# A helical minibinder against the Streptomyces tail terminator

A leucine sits on one strand of the Streptomyces tail terminator, an oily side chain in a site that also holds threonines, aspartates and arginines. This protein is the target for an 86-residue minibinder. All structures and binding outcomes here come from prediction, not measurement.

Target sequence: MWPDIELAVMKGMRTHLAGVRVTDEVPPKVETLVPVVVVQVAGGADSHTSDTATIDVEAFAADRAAMWQLAERARQAVHALAASVAGEVVIDTVDTLQRPVPIPYGNPAVRRAIATYTLTTRASTRA

Starting binder: GEEELRERKERWAGQVYERATAAFKRMRRRAREEGDEEALARVHRLREKFRRWFQRLVDALQGGDLEPMRLTPEESARRALALLQQ

Computed backbone of the complex, before any changes:
Amino acid sequence: MWPDIELAVMKGMRTHLAGVRVTDEVPPKVETLVPVVVVQVAGGADSHTSDTATIDVEAFAADRAAMWQLAERARQAVHALAASVAGEVVIDTVDTLQRPVPIPYGNPAVRRAIATYTLTTRASTRA
Amino acid sequence: GEEELRERKERWAGQVYERATAAFKRMRRRAREEGDEEALARVHRLREKFRRWFQRLVDALQGGDLEPMRLTPEESARRALALLQQ
């Protein structure tokens, strides 16, 4: 049984993103909650000795400059998870598949950037 | 100018992304309500295919190819999802 990759990544990112709400869904009234980072697994994992997961990371902020800063902080936070253990997940590698791209959310009160990362993972070995 | 064009490309791509994301959420919700684990797996694989396709779309726009924007975001998302489900 493979652990929840999405939860593991969120927990790991929170340790690197002081003052930032990290969630798995865009919260209601996100414009009142920024800075917000949303993490969602976009690609599957395999049940062998190692799995590949594709993770979408969305950075929400009040303006364009804050958006770029948050997106880069989030990128660094995801990459800091390489060669680490988060709960029952071992994260071996992290690669940026798509660098942050500004993608308007539709609500003019917020700015959003979306990036995509590929992680190689496996279950944590336990006694 | 360049800034205005960049904003148009980003807005258009964002709308394509949102239309597809809304479709994935509806498909996932329906599969869960029906207890259809095979449908959930298909939605997951479709989303993976969409992410790779969307990556190529963004790269093309950044490289100056505006042909994709001839379609509305809704038309683009719908055609992509139909093609990727084949």
């Amino acid at each position: 049984m493979w652990p929840d990759i999405e939860l593991a990544v969120m927990k790991g990112m929170r340790t690197h993103l002081a003052g930032v709400r990290v969630t798995d869904e865009v919260p209601p009234k996100v414009e009142t909650l920024v800075p917000v980072v949303v993490v969602q697994v976009a690609g599957g994992a395999d049940s062998h000795t190692s799995d590949t997961a594709t993770i979408d990371v969305e950075a929400f902020a009040a303006d364009r400059a804050a958006m770029w800063q948050l997106a880069e902080r989030a990128r660094q936070a995801v990459h800091a998870l390489a060669a680490s253990v988060a709960g029952e997940v071992v994260i071996d590698t992290v690669d940026t598949l798509q660098r942050p791209v500004p993608i308007p959310y539709g609500n003019p009160a917020v700015r959003r950037a979306i990036a995509t990362y590929t992680l190689t993972t496996r279950a944590s070995t336990r006694a | 100018g360049e800034e205005e064009l960049r904003e148009r490309k980003e807005r258009w791509a964002g709308q394509v992304y949102e239309r597809a994301t809304a479709a994935f959420k509806r498909m996932r919700r329906r599969a869960r309500e029906e207890g259809d684990e095979e449908a959930l797996a298909r939605v997951h694989r479709l989303r993976e295919k969409f992410r790779r396709w969307f990556q190529r779309l963004v790269d093309a726009l950044q490289g100056g190819d505006l042909e994709p924007m001839r379609l509305t975001p809704e038309e683009s998302a719908r055609r992509a999802l139909a093609l990727l489900q084949q």

## Helix 2 and the target's strands

The first variant is Glu48Val, in binder helix 2. The starting design has no reliable placement on the target, so Glu48 has no assignable contacts. The variant ranks far better and becomes the working design. Val48 rests against target Leu97, which probably prefers a nonpolar neighbour to a charge that is costly to bury.

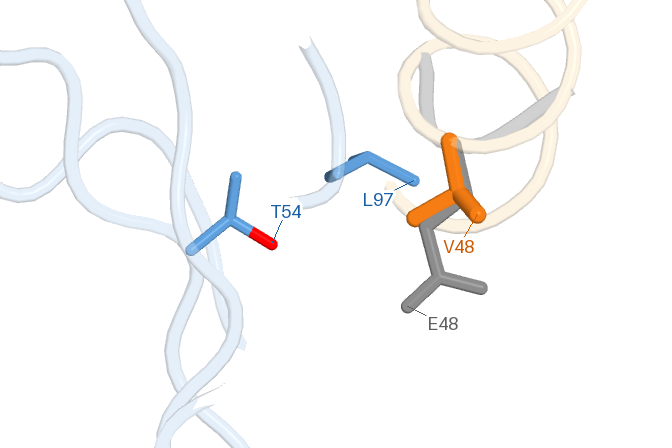
Glu48Val near target Thr54 and Leu97, with the old binder laid onto the new pose, the old side chain gray, the new one orange and target residues blue. The close-ups each come from a single predicted structure, whose polar contacts are dashed; the description keeps to bonds found in a majority of the models.

Phe54Ile replaces a ring that lies against target Val101 and Ile103. Predicted affinity decreases sharply, and Phe54 stays. Ile54 only grazes target Ile103, and the binder shifts, trading contacts along both helices. The shorter, branched side chain seems unable to span this hydrophobic patch.

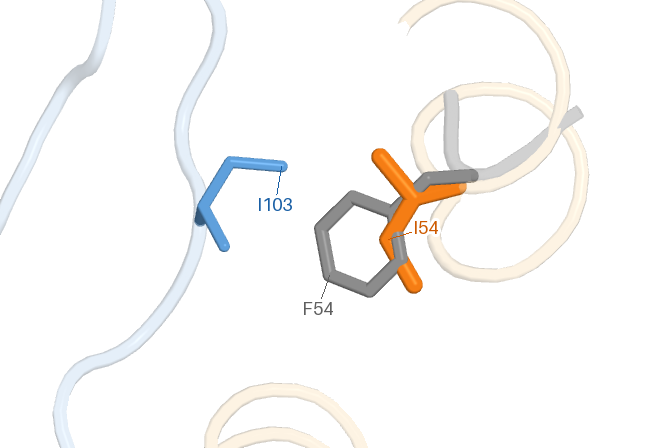
Phe54Ile beside target Ile103, with the old binder laid onto the new pose.

## The ends of the interface

In helix 1, Arg6Asp changes a residue that leans on target Arg64 despite their like charges. The variant ranks far worse and is dropped. Although its charge looks complementary, Asp6 finds no lasting partner on the target. Aspartate is a poor helix former, and it may also unsettle a stretch of the binder already rich in glutamate.

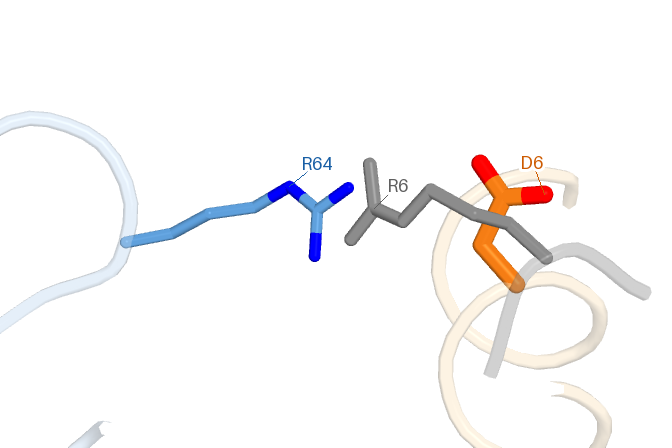
Arg6Asp and target Arg64.

Glu37Asn alters a helix 2 residue with no stable target contact. The ranking is essentially unchanged, so Glu37 remains. Asn37 is just as detached, which probably explains why the lost charge matters little.

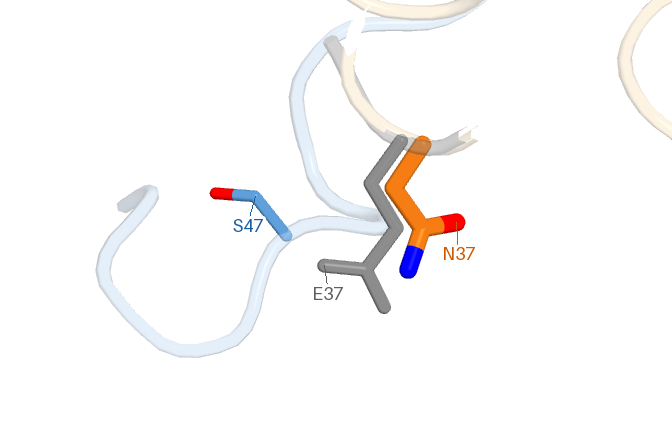
Glu37Asn near target Ser47.

## Between target Asp56 and Leu97

Arg51Phe removes a side chain that forms a salt bridge with target Asp56, touches target Leu97, Gln98 and Thr116, and hydrogen-bonds to that threonine. Predicted affinity holds about level, and the substitution is not kept. Phe51 covers the same leucine, glutamine and threonine, while binder Arg47 gains a hydrogen bond to target Thr54. The polar bonds of Arg51 appear replaceable.

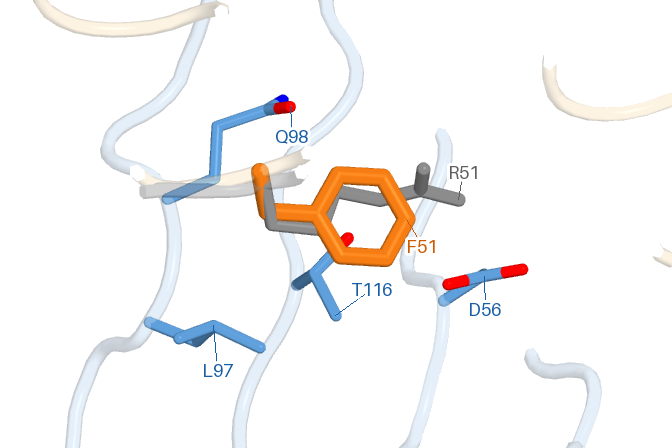
Arg51Phe among target Asp56, Leu97, Gln98 and Thr116.

Arg51Ala cuts the same well-connected arginine back to a methyl group. This variant ranks better, making Glu48Val + Arg51Ala the working design. Ala51 touches only target Leu97, but binder Arg28 now meets target Ala42 and Gly43, and binder His44 meets target Thr52. Removing a long, charged side chain without adding a rigid ring may let the rest of the binder settle more closely.

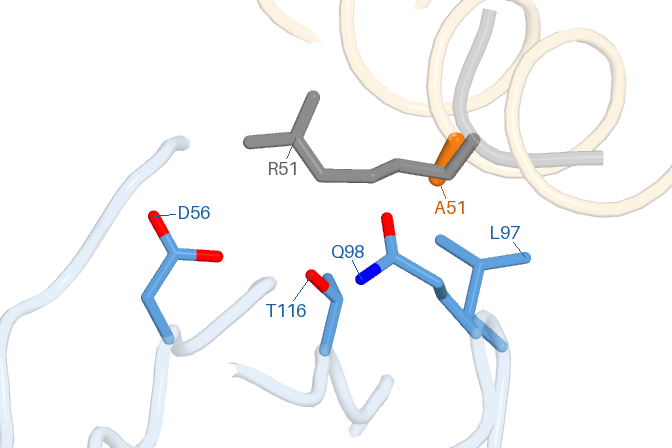
Arg51Ala among target Asp56, Leu97, Gln98 and Thr116.

## Helix 1 around target Ile103

Tyr17Phe takes the hydroxyl off a ring that sits on target Ile103 and Ile114. The variant ranks about the same, and Tyr17 is retained. Phe17 keeps both contacts, suggesting that the ring does most of the work.

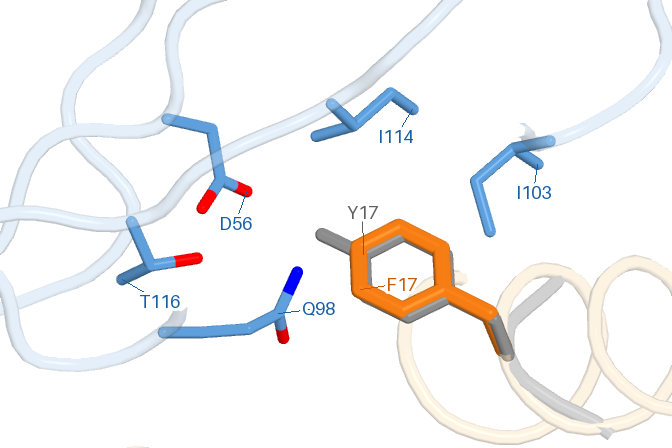
Tyr17Phe with target Ile103, Ile114 and their neighbours.

Tyr17Ile puts a branched aliphatic side chain in place of the ring on those two isoleucines. Predicted affinity decreases, so the tyrosine stays. Ile17 merely brushes target Gln98 and Ile103, and binder Phe54 loses its hold on target Val101 and Ile103. Hydrophobicity alone seems insufficient without the reach and flat face of a ring.

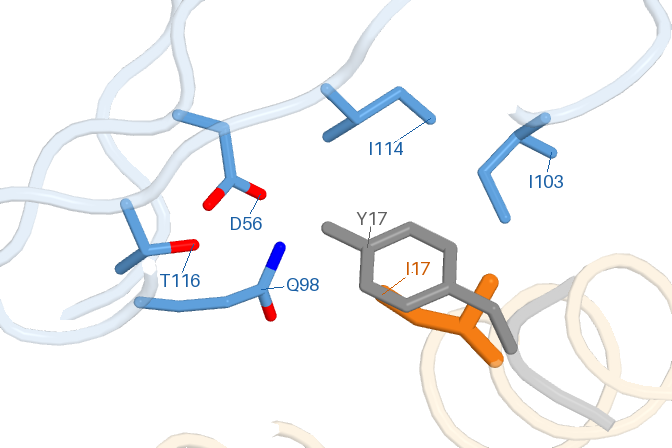
Tyr17Ile with target Gln98, Ile103, Ile114 and their neighbours.

Gly14Ile adds a side chain where the binder just skims target Ile103 and Pro104. It ranks far worse and is set aside. Ile14 presses against target Pro102, Ile103 and Pro104, but the salt bridge from binder Glu18 to target Arg112 disappears, as does the packing of binder Arg28. The added bulk probably props helix 1 away from its other partners.

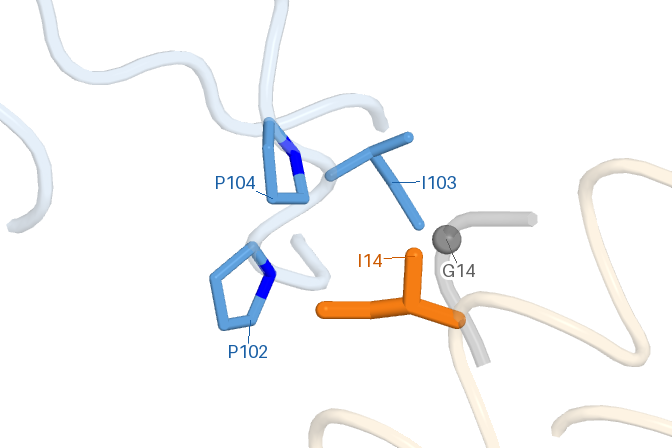
Gly14Ile facing target Pro102, Ile103 and Pro104.

## Along helix 2

Arg47Lys exchanges the binder residue paired with target Asp56 for another positive one. Predicted affinity barely moves, and Arg47 is kept. Lys47 preserves the salt bridge and touches target Ala42 and Thr54, while binder Arg28 and Arg32 lose their bridges to target Asp46. Either cation seems to serve, with gains and losses perhaps cancelling.

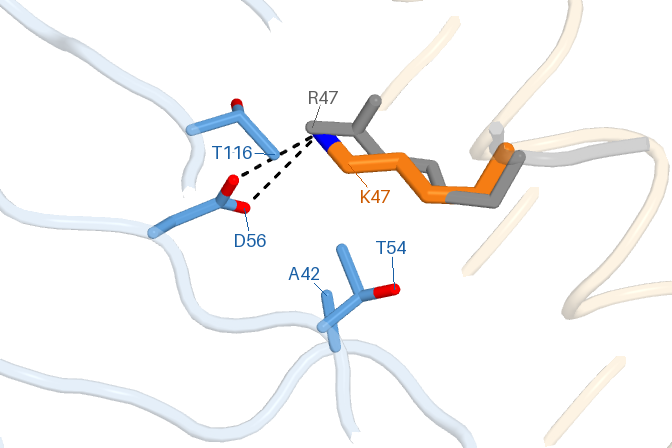
Arg47Lys with target Ala42, Thr54, Asp56 and Thr116.

Gly63Ala adds a methyl group at a position with no persistent target contact. The variant ranks alongside the working design and is not adopted. Ala63 also stays clear of the target, so it probably has little to gain or disturb.

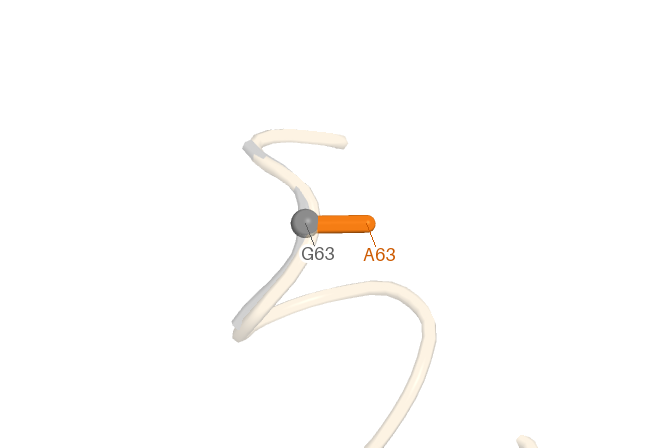
Gly63Ala, with no target residue close enough to draw.

Gln55Phe replaces an amide that lies along target Arg99 and hydrogen-bonds to its backbone. The result ranks worse, leaving Gln55 in place. Phe55 still touches that arginine but cannot make the hydrogen bond. Salt bridges from binder Asp59 to target Arg99 and from binder Arg32 to target Asp46 also vanish. This spot appears to need a polar partner.

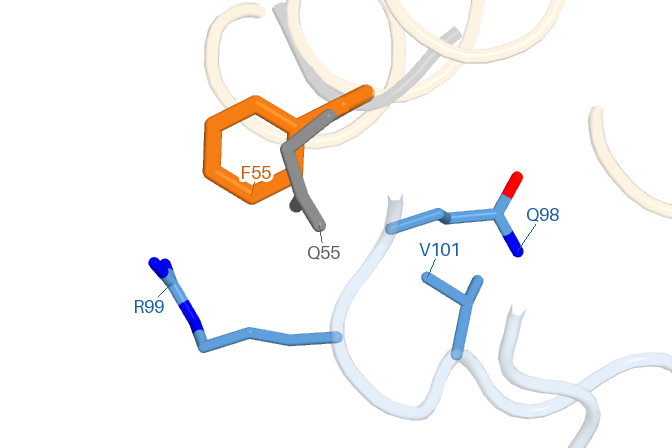
Gln55Phe beside target Gln98, Arg99 and Val101.

Ala51Leu enlarges the small side chain on target Leu97. There is no clear change in predicted affinity, and Ala51 carries forward. Leu51 reaches target Leu97 and Thr116, while binder Arg28 and His44 lose packing around target Gly43. A larger aliphatic residue evidently fits, though its local gain may be offset farther along the interface.

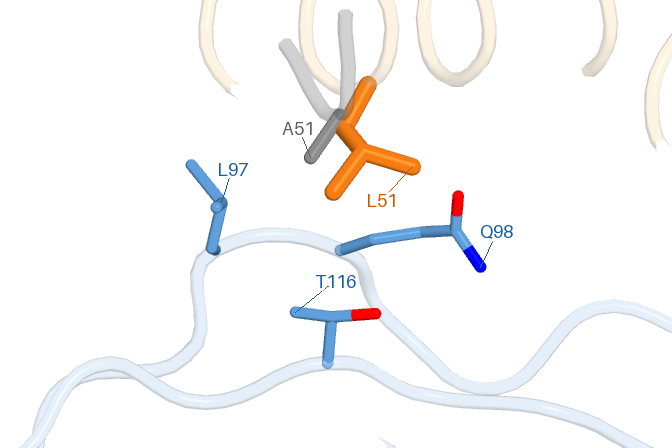
Ala51Leu with target Leu97, Gln98 and Thr116.

Val48Met lengthens another side chain that rests on target Leu97. The two designs rank about equally, so Val48 stays. Met48 keeps the contact, and binder Ala51 picks up target Thr116. Nonpolar character seems to matter more here than exact shape.

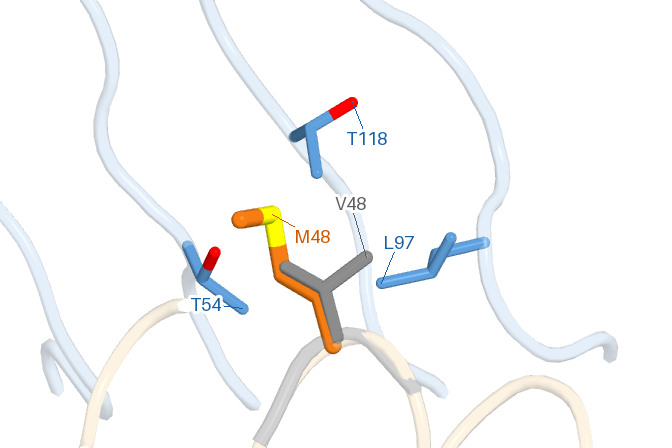
Val48Met with target Thr54, Leu97 and Thr118.

## The rim near target Ser47 and Arg64

Glu37Gln neutralizes a residue that, in the working design, lightly brushes target Ser47 and His48. The ranking holds steady, and the glutamate is retained. Gln37 makes only glancing contact with target Asp46 and Ser47, consistent with a peripheral position.

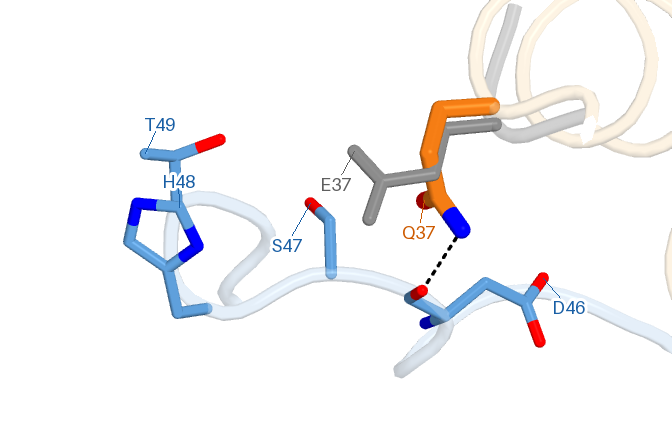
Glu37Gln near target Asp46, Ser47, His48 and Thr49.

Arg6Leu removes the positive charge lying against target Arg64. Predicted affinity is about unchanged, and Arg6 remains. Leu6 scarcely reaches the target arginine, so close packing here appears dispensable. Since leucine is neutral and suits a helix, the penalty for aspartate more likely reflects its charge or weak helix preference, though the contacts cannot settle this.

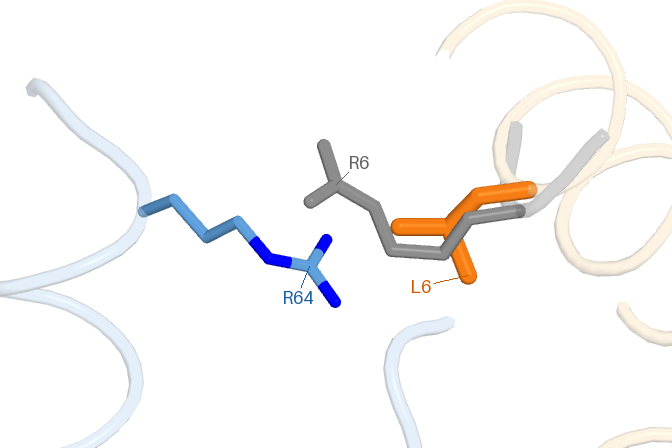
Arg6Leu and target Arg64.

## The whole interface

The best design of the series is Glu48Val + Arg51Ala. It ranks far better than the start, and its interface is predicted with confidence.

Final binder: GEEELRERKERWAGQVYERATAAFKRMRRRAREEGDEEALARVHRLRVKFARWFQRLVDALQGGDLEPMRLTPEESARRALALLQQ

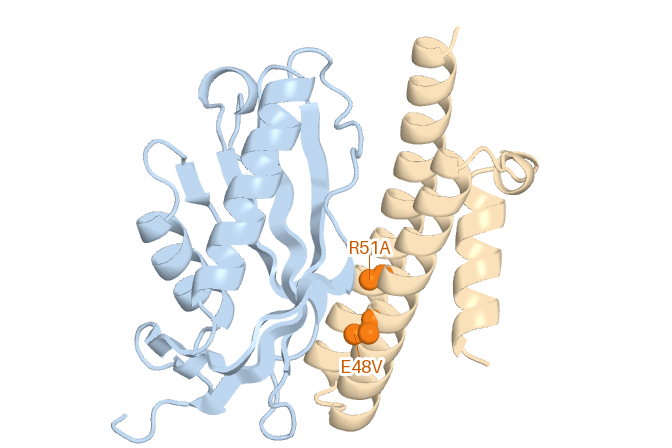
The final complex, with the target pale blue, the binder pale orange and the side chains from Glu48Val + Arg51Ala as orange spheres.

The predictions favor a binder that covers two hydrophobic areas of this target. At target Leu97, they favor valine or methionine at binder position 48, and alanine or leucine at position 51. Over target Val101, Ile103 and Ile114, they favor aromatic rings at binder positions 17 and 54, with glycine at position 14 leaving room for the target's loop.

Polar contacts surround these areas in the model. Binder Gln55 bonds to the backbone of target Arg99, and arginine or lysine at binder position 47 pairs with target Asp56. Binder Glu10, Glu18 and Asp59 meet target arginines, and binder Arg28 and Arg32 meet target Asp46, although no variant tests these directly. Binder positions 37 and 63 tolerate the substitutions tried.

For predicted affinity, the things to avoid in the binder are glutamate at 48, aspartate at 6, bulk at 14, isoleucine in place of either ring, and a ring in place of the amide at 55.